User: Which surface does this minibinder cover on the PknH-like extracellular domain-containing protein from Intrasporangiaceae?

Target: MRRFTDLQFTNMGTVFGRRTAAAVLVVGVMTMTACGDEQSPGTGSGQAASESVSPSGSATDADLEARAKSRFLPEDAFPDPWRLSQPPQPGFGLTVCGVDIEPEDPRGSARRRFAQSAVGPFLSQYVQAHRDGLADQVVSQVAEALRSCTSFETKGESPTSPTTRFTIDKVAFADVPANAVVWRMTSQGERKVTQDIALVADGEFLVGFVSYGAGPPPDPAVITTAVNALPQGD

Starting binder: SYKKLVKIAVKLLDKARQGKLFEKDEDKLLDQIIKFKKKEKEAKKEAKSQEDYEEILEEFPEKNQKKELKKLAKKYLGI

Predicted starting complex, target first:
Amino acid sequence: MRRFTDLQFTNMGTVFGRRTAAAVLVVGVMTMTACGDEQSPGTGSGQAASESVSPSGSATDADLEARAKSRFLPEDAFPDPWRLSQPPQPGFGLTVCGVDIEPEDPRGSARRRFAQSAVGPFLSQYVQAHRDGLADQVVSQVAEALRSCTSFETKGESPTSPTTRFTIDKVAFADVPANAVVWRMTSQGERKVTQDIALVADGEFLVGFVSYGAGPPPDPAVITTAVNALPQGD
Amino acid sequence: SYKKLVKIAVKLLDKARQGKLFEKDEDKLLDQIIKFKKKEKEAKKEAKSQEDYEEILEEFPEKNQKKELKKLAKKYLGI
């Protein structure tokens, strides 16, 4: 009965949005190539070809980006009408209860978003490669902070910007793996947004999920489905 | 068109969930996102084809919001 809606709206909105998101992804790749310490005598993928004699060349930023993408949820991770949407804007996180959940200077990164309809709800995925041990440290620090933290404030982008207060909502999330932490938080103020956030440590990769949308709180099953649908590690 | 609203809505929702300050014209559009979701649900129930669905949605946003939408489309989309 709702099949035409899945074809009509999500596909139409997704079509132009995905093409726009693909263009953003291409710009990011070009920027990395243009800036690269990864420049070698070769051209294009020539880093890998130039370094075929040196297997350690597989640890370039391009290799880390590819490995980050290999941790994307499969396109069919969610039932209809969920579809891939435009990649989310860079920067998924903020300081949560004193913990920076998106450390600076990742060695490789990738982003993907699913949407139930054109304006959400959404499930965004961020994958970042960090130096040894940092992903586990972030997950552990957030899990520890959440044992006592019930609210916190986010600083604005400028010294004169107002802060935004968040409250940590008590929600029981099912099936959370030991290498993950999952919580719900709601912004306080005029524009309340309730979001479910997960952080998963997978070796050097910090995987972040955000389940959110306008209006009602997200379905808590969305983020736990996402966490448990992660491809197995290397 | 509603397609421009969708692109702006996605950026505004990302901004809102991060707790970032909205500009005044952005606040007005966040309210329109909620109205659009209601319209979208109604269109899904009532439309008989993809063309009919799009036709129902093309009546959004309301006339008095078009100038603000064009301004924000330039700001966020460069169009």

Expert: Two binder helices and their connecting loop cover target strands bearing Phe122, Gln195 and Tyr212, along with neighbouring loops. The structures and binding effects are model predictions, so experiments might show something different. All mutations are in the binder, and every residue numbered above 79 is the target's.

User: Is the variant with Lys3 to Glu, Gly19 to Asn and Ser49 to Asn a predicted improvement?

Expert: No, a step backward. Gly19's backbone originally hydrogen-bonds to Thr164, while the other two positions have no stable contact. The variant cannot be placed reliably, so the cause is unclear.

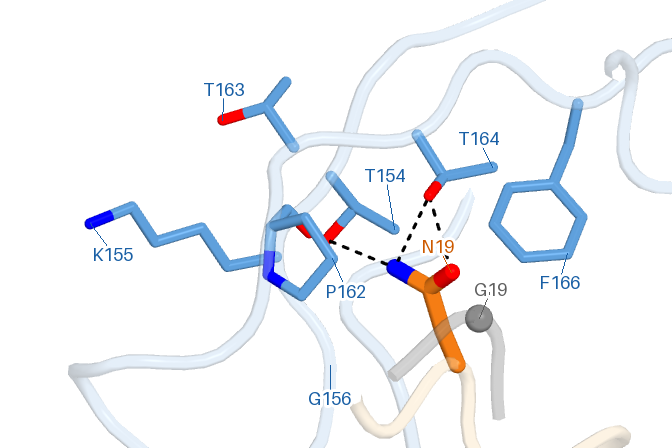
Gly19 to Asn, with the old residue gray, the new one orange, and target residues including Thr154, Thr164 and Phe166 blue. Each close-up shows one of several predicted models, with close polar atoms joined by dashes; only those that persist from model to model count as bonds in the text.

User: True or false: Leu13 to Ala, Asp31 to Ala and Glu40 to Ala would outperform the running best.

Expert: False, the variant is predicted to underperform. Leu13 rests against Phe122 and Ala214, Asp31 forms a salt bridge with Arg191, and Glu40 hydrogen-bonds to Ser117 and Ala118. Alanines probably cannot replace these contacts, though the new pose is uncertain.

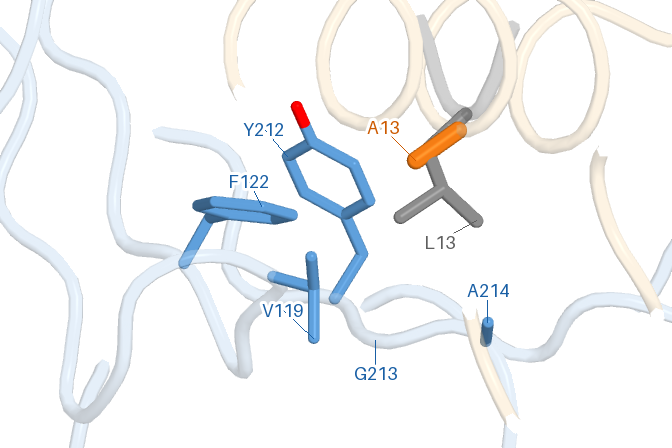
Leu13 to Ala, with target Phe122, Tyr212 and Ala214.

User: Could Arg17 to Phe, Lys20 to Ala and Gln50 to Met cost the binder some grip?

Expert: Yes, the predicted grip loosens sharply, and no dependable pose emerges. Arg17 hydrogen-bonds to Gln195 and the Phe92 backbone, and Lys20 pairs with Glu157. Losing both positive side chains may explain it, as Gln50 has no lasting contact.

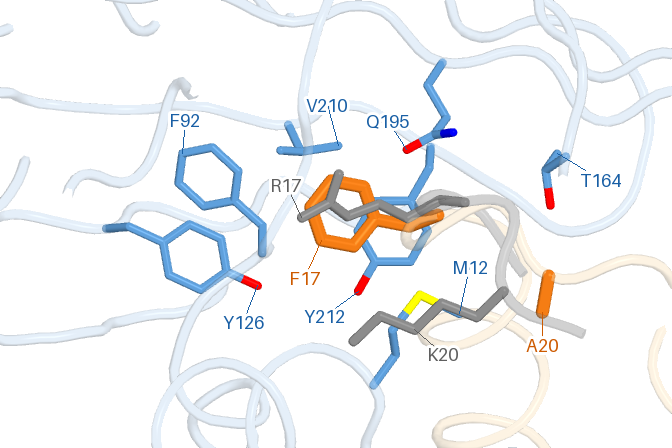
Arg17 to Phe and Lys20 to Ala, with target Phe92, Gln195 and Tyr212.

User: Could Ser49 to Thr weaken the interaction?

Expert: Yes, it is predicted to. This loop serine has no consistent target contact and the variant's placement is uncertain, so contacts do not explain the loss.

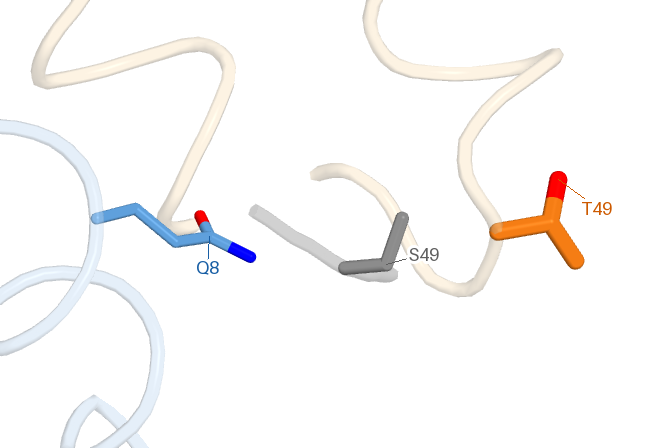
Ser49 to Thr, overlaid on the earlier pose, with target Gln8.

User: Is Arg17 to Ser predicted to improve on the running best?

Expert: No, it is a setback. Besides hydrogen-bonding, Arg17 lies against Gln195, Val210 and Tyr212. Serine is probably too short to do so, although there is no reliable pose to check.

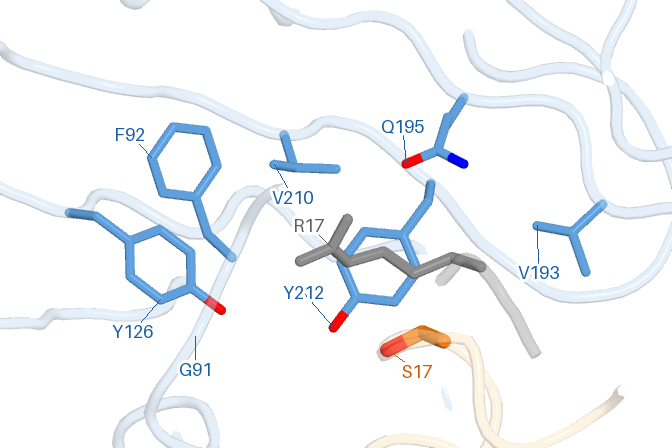
Arg17 to Ser, overlaid on the earlier pose, with target Gln195, Val210 and Tyr212.

User: True or false: Lys7 to Asn would outperform the running best.

Expert: True, it is predicted to bind better and becomes the running best. Lys7 only grazes Gln86, and Asn7 makes no stable contact, so the benefit may be indirect. The binder shifts, bringing Arg17 against Val193 and Ile34 against Ala214, while Phe36 leaves Val119.

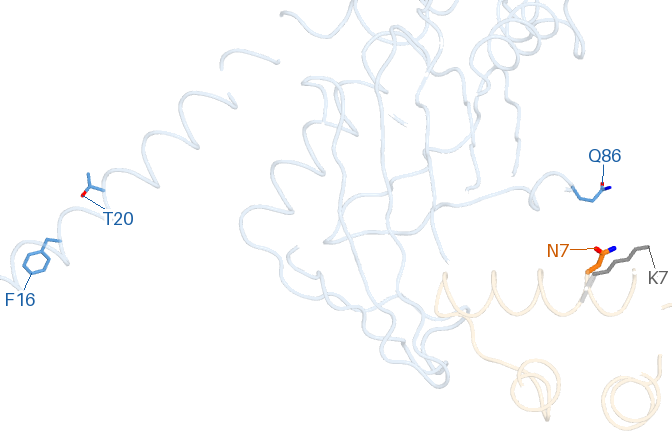
Lys7 to Asn, with target Phe16, Thr20 and Gln86.

User: Could Asp14 to Val, Ala16 to Leu and Ile56 to Phe loosen the grip?

Expert: Yes, the modelled grip loosens greatly. Valine cannot keep Asp14's salt bridge with Arg113 or hydrogen bond to Tyr212, and leucine might crowd Arg191, which Ala16 touches. Ile56 has no regular contact. Without a trustworthy pose, the blame stays unassigned.

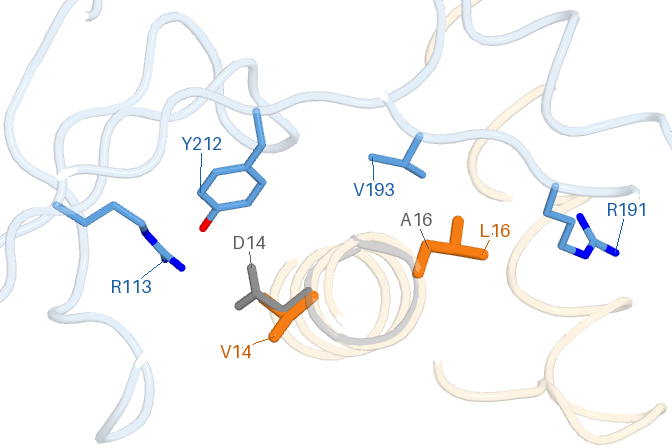
Ala16 to Leu and Asp14 to Val, with target Arg113, Arg191 and Tyr212.

User: Could Arg17 to Lys weaken the interaction?

Expert: Yes, weaker binding is expected. In a shifted pose, lysine still touches Val210 and Tyr212 and gains a hydrogen bond to Tyr126, but loses the side-chain bond to Gln195 and the packing against Gln195 and Val193. Positive charge alone seems no substitute for arginine's broad, flat tip.

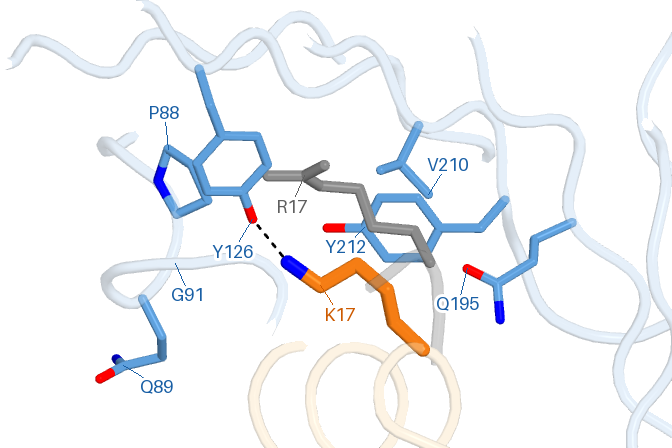
Arg17 to Lys, with the old binder overlaid on the new pose near target Tyr126, Gln195 and Tyr212.

User: Would Gly19 to Asn, Leu29 to Ile and Lys37 to Gln be a predicted improvement?

Expert: Yes, a large one, and all three join Asn7 in the running best. The pose shifts. Where glycine offered only a backbone bond, Asn19 hydrogen-bonds to Thr164 and the Thr154 backbone and nestles against Phe166. Gln37 keeps lysine's contact with Val119 and adds hydrogen bonds to the Val119 and Ala214 backbones. Ile29, like Leu29, has no stable contact.

Amides both donate and accept hydrogen bonds, which may suit this exposed backbone. No mutation earns sole credit, however, and Asn19 also appears in an earlier losing variant.

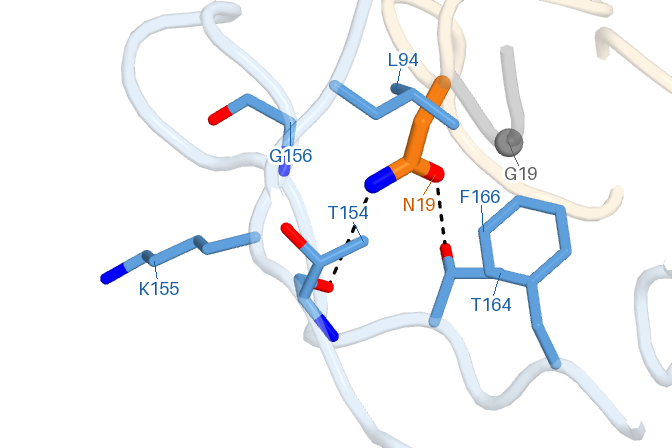
Gly19 to Asn, with target Thr154, Thr164 and Phe166.

User: True or false: Val10 to Trp, Asp14 to Ser and Phe22 to Tyr would beat the running best.

Expert: False, predicted binding is far worse, with no clear pose. Tryptophan may be too bulky for Val10's place against Phe122, and serine lacks the charge to pair with Arg113. Tyrosine's effect on Phe22's contacts with Ser161 and Pro162 is unknown here.

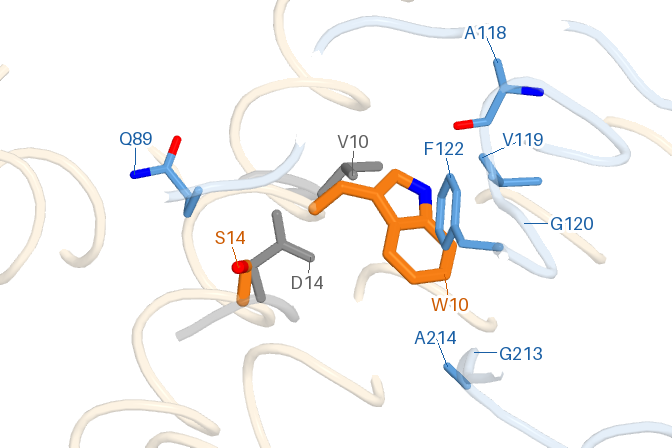
Val10 to Trp and Asp14 to Ser, overlaid on the earlier pose, with target Gln89 and Phe122.

User: Could Phe22 to Tyr, Asp31 to Asn and Ile34 to Met cost some grip?

Expert: No, the predicted grip stays about the same, and the mutations are not kept. Tyr22 retains Pro162 but not Ser161, Asn31 trades the Arg191 salt bridge for a hydrogen bond, and Met34 still covers Ala214 and Gly215. These similar side chains appear to do similar jobs.

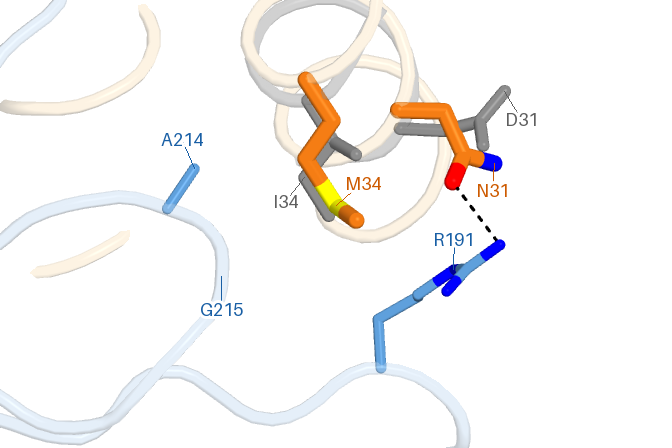
Ile34 to Met and Asp31 to Asn, with target Arg191, Ala214 and Gly215.

User: Could Leu13 to Val weaken the interaction?

Expert: Yes, severely, according to the prediction. Leucine sits against Phe122, Tyr212 and Gly213, whereas valine only brushes Tyr212. The binder shifts, and Asp14 also loses its packing against Tyr212. This aromatic patch apparently needs leucine's longer hydrophobic reach.

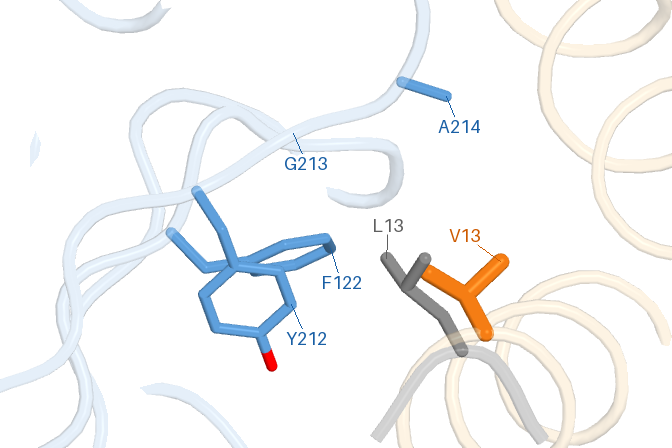
Leu13 to Val, with target Phe122, Tyr212 and Gly213.

User: Are Lys11 to Pro, Asp14 to Ser and Asn19 to Asp predicted to improve things?

Expert: No, they are a big step backward. The binder docks differently: position 11 moves from Gln89 to Ala214, and Ser14 and Asp19 make only glancing contacts in place of hydrogen bonds. Proline may also distort the first helix.

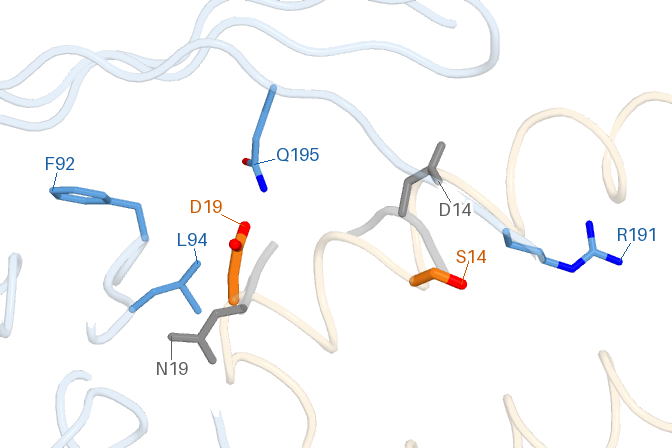
Asn19 to Asp and Asp14 to Ser, with the old binder overlaid on the new pose near target Phe92, Arg191 and Gln195.

User: True or false: Lys20 to Tyr, Phe22 to Leu and Ile34 to Gln would outperform the running best.

Expert: False, the variant is expected to fall far short. Tyr20 finds packing that includes Leu94 and Phe166 but gives up the Glu157 salt bridge. Leu22 hardly reaches Pro162, and Gln34 leaves Ala214 and Gly215 to hydrogen-bond with Arg191. The new contacts seemingly do not repay the losses.

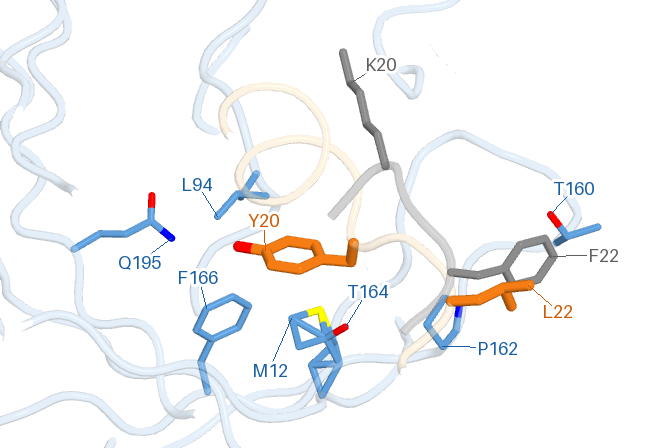
Lys20 to Tyr and Phe22 to Leu, with the old binder overlaid on the new pose near target Leu94, Pro162 and Phe166.

User: Could Leu13 to Glu, Asn19 to Thr and Phe22 to Gln loosen the grip?

Expert: Yes, the computed grip is much looser. Glu13 bonds to the Ala214 backbone but loses Phe122 and Gly213, and its charge probably suits that patch poorly. Thr19 keeps asparagine's packing without its hydrogen bonds, and Gln22 merely skims Thr160 and Pro162.

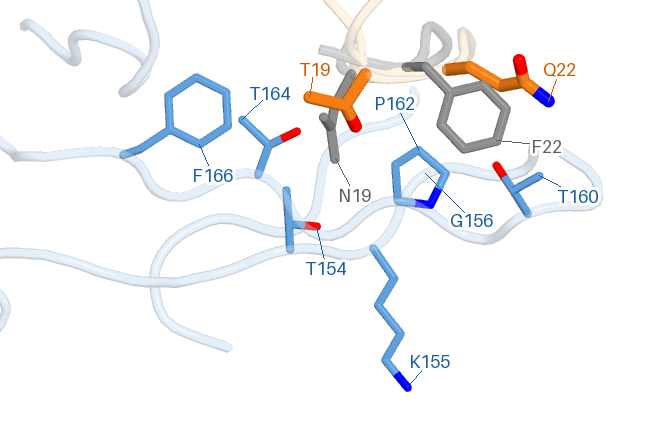
Asn19 to Thr and Phe22 to Gln, with target Pro162, Thr164 and Phe166.

User: Could Val6 to Phe, Asp27 to Tyr and Gln37 to Trp weaken the interaction?

Expert: Yes, much weaker binding is predicted. In a shifted pose, Phe6 keeps Val119 but loses Ala118, Tyr27 loses the bond to Arg191's backbone, and Trp37 lies on Val119, Gly215 and Pro216 without glutamine's hydrogen bonds. Aromatic bulk seems a poor exchange for these polar contacts.

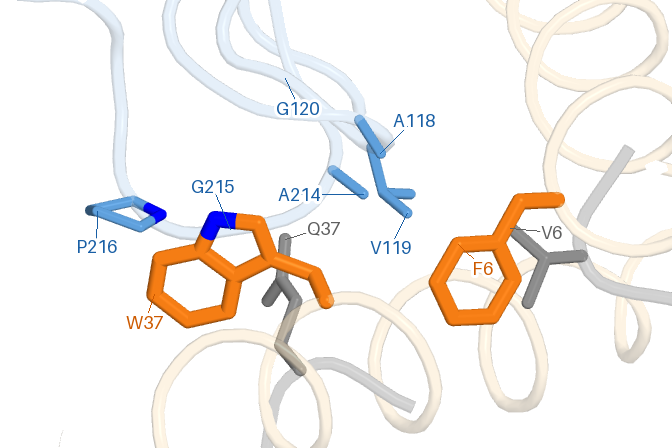
Gln37 to Trp and Val6 to Phe, with target Val119, Gly215 and Pro216.

User: Would Glu26 to Gln, Ile33 to Glu and Gln37 to Met improve predicted binding?

Expert: No, it drops steeply. Gln26 and Glu33 add hydrogen bonds to the backbones of Arg191 and Ala214 respectively, but Met37 offers only packing where glutamine bonds. Leu13 also loses Phe122 and Gly213, which may contribute.

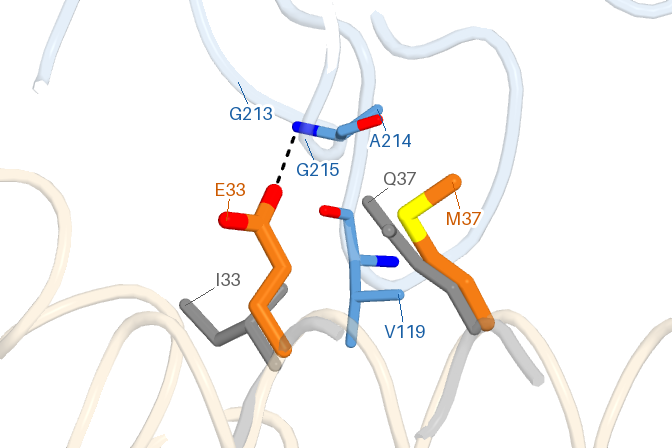
Ile33 to Glu and Gln37 to Met, with target Val119 and Ala214.

User: True or false: Asp14 to Tyr, Asp27 to Glu and Ile34 to Ser would beat the running best.

Expert: False, the variant is predicted to do far worse. Tyr14 hydrogen-bonds to Gly91 and Tyr126 instead of Gln89 and Tyr212, and the Arg113 salt bridge disappears. Glu27 loses its hold on Arg191, and Ser34 no longer covers Ala214 and Gly215. Any of these could matter.

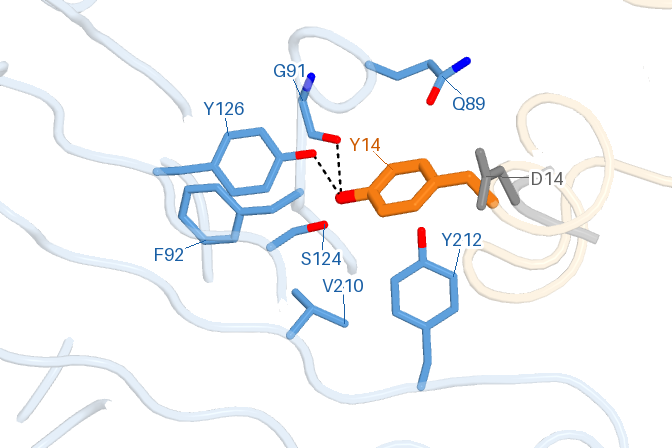
Asp14 to Tyr, with target Gln89, Gly91, Tyr126 and Tyr212.

User: Which design is best overall, and what does this target want?

Expert: The best carries Lys7 to Asn, Gly19 to Asn, Leu29 to Ile and Lys37 to Gln. It is predicted to bind far better than the start, with a confidently modelled interface.

Final binder: SYKKLVNIAVKLLDKARQNKLFEKDEDKILDQIIKFQKKEKEAKKEAKSQEDYEEILEEFPEKNQKKELKKLAKKYLGI

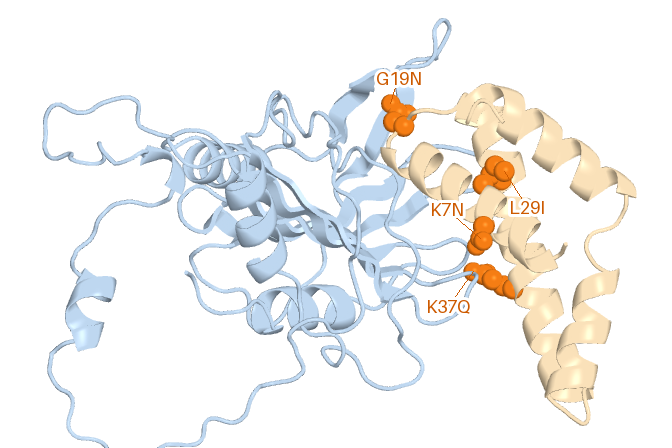
The final complex, with the target pale blue, the binder pale orange and side chains that differ from the start as orange spheres.

The predictions most clearly favor leucine at binder position 13, against target Phe122 and Tyr212, and arginine at 17, reaching Gln195 and the Phe92 backbone. Even conservative single mutations at these positions fare worse. Asn7 also helps alone, for no obvious reason.

Less directly, combined mutations point to an acidic Asp14 facing Arg113, a basic Lys20 facing Glu157, and the amides Asn19 and Gln37 bonding to target backbone. They also suggest an aromatic ring at binder position 22 and a hydrophobic side chain at 34, while the charge at 31 looks dispensable.

The predictions argue against shortening Leu13, replacing Arg17, putting proline in the first helix, or trading the interface's hydrogen bonds and salt bridges for bulk.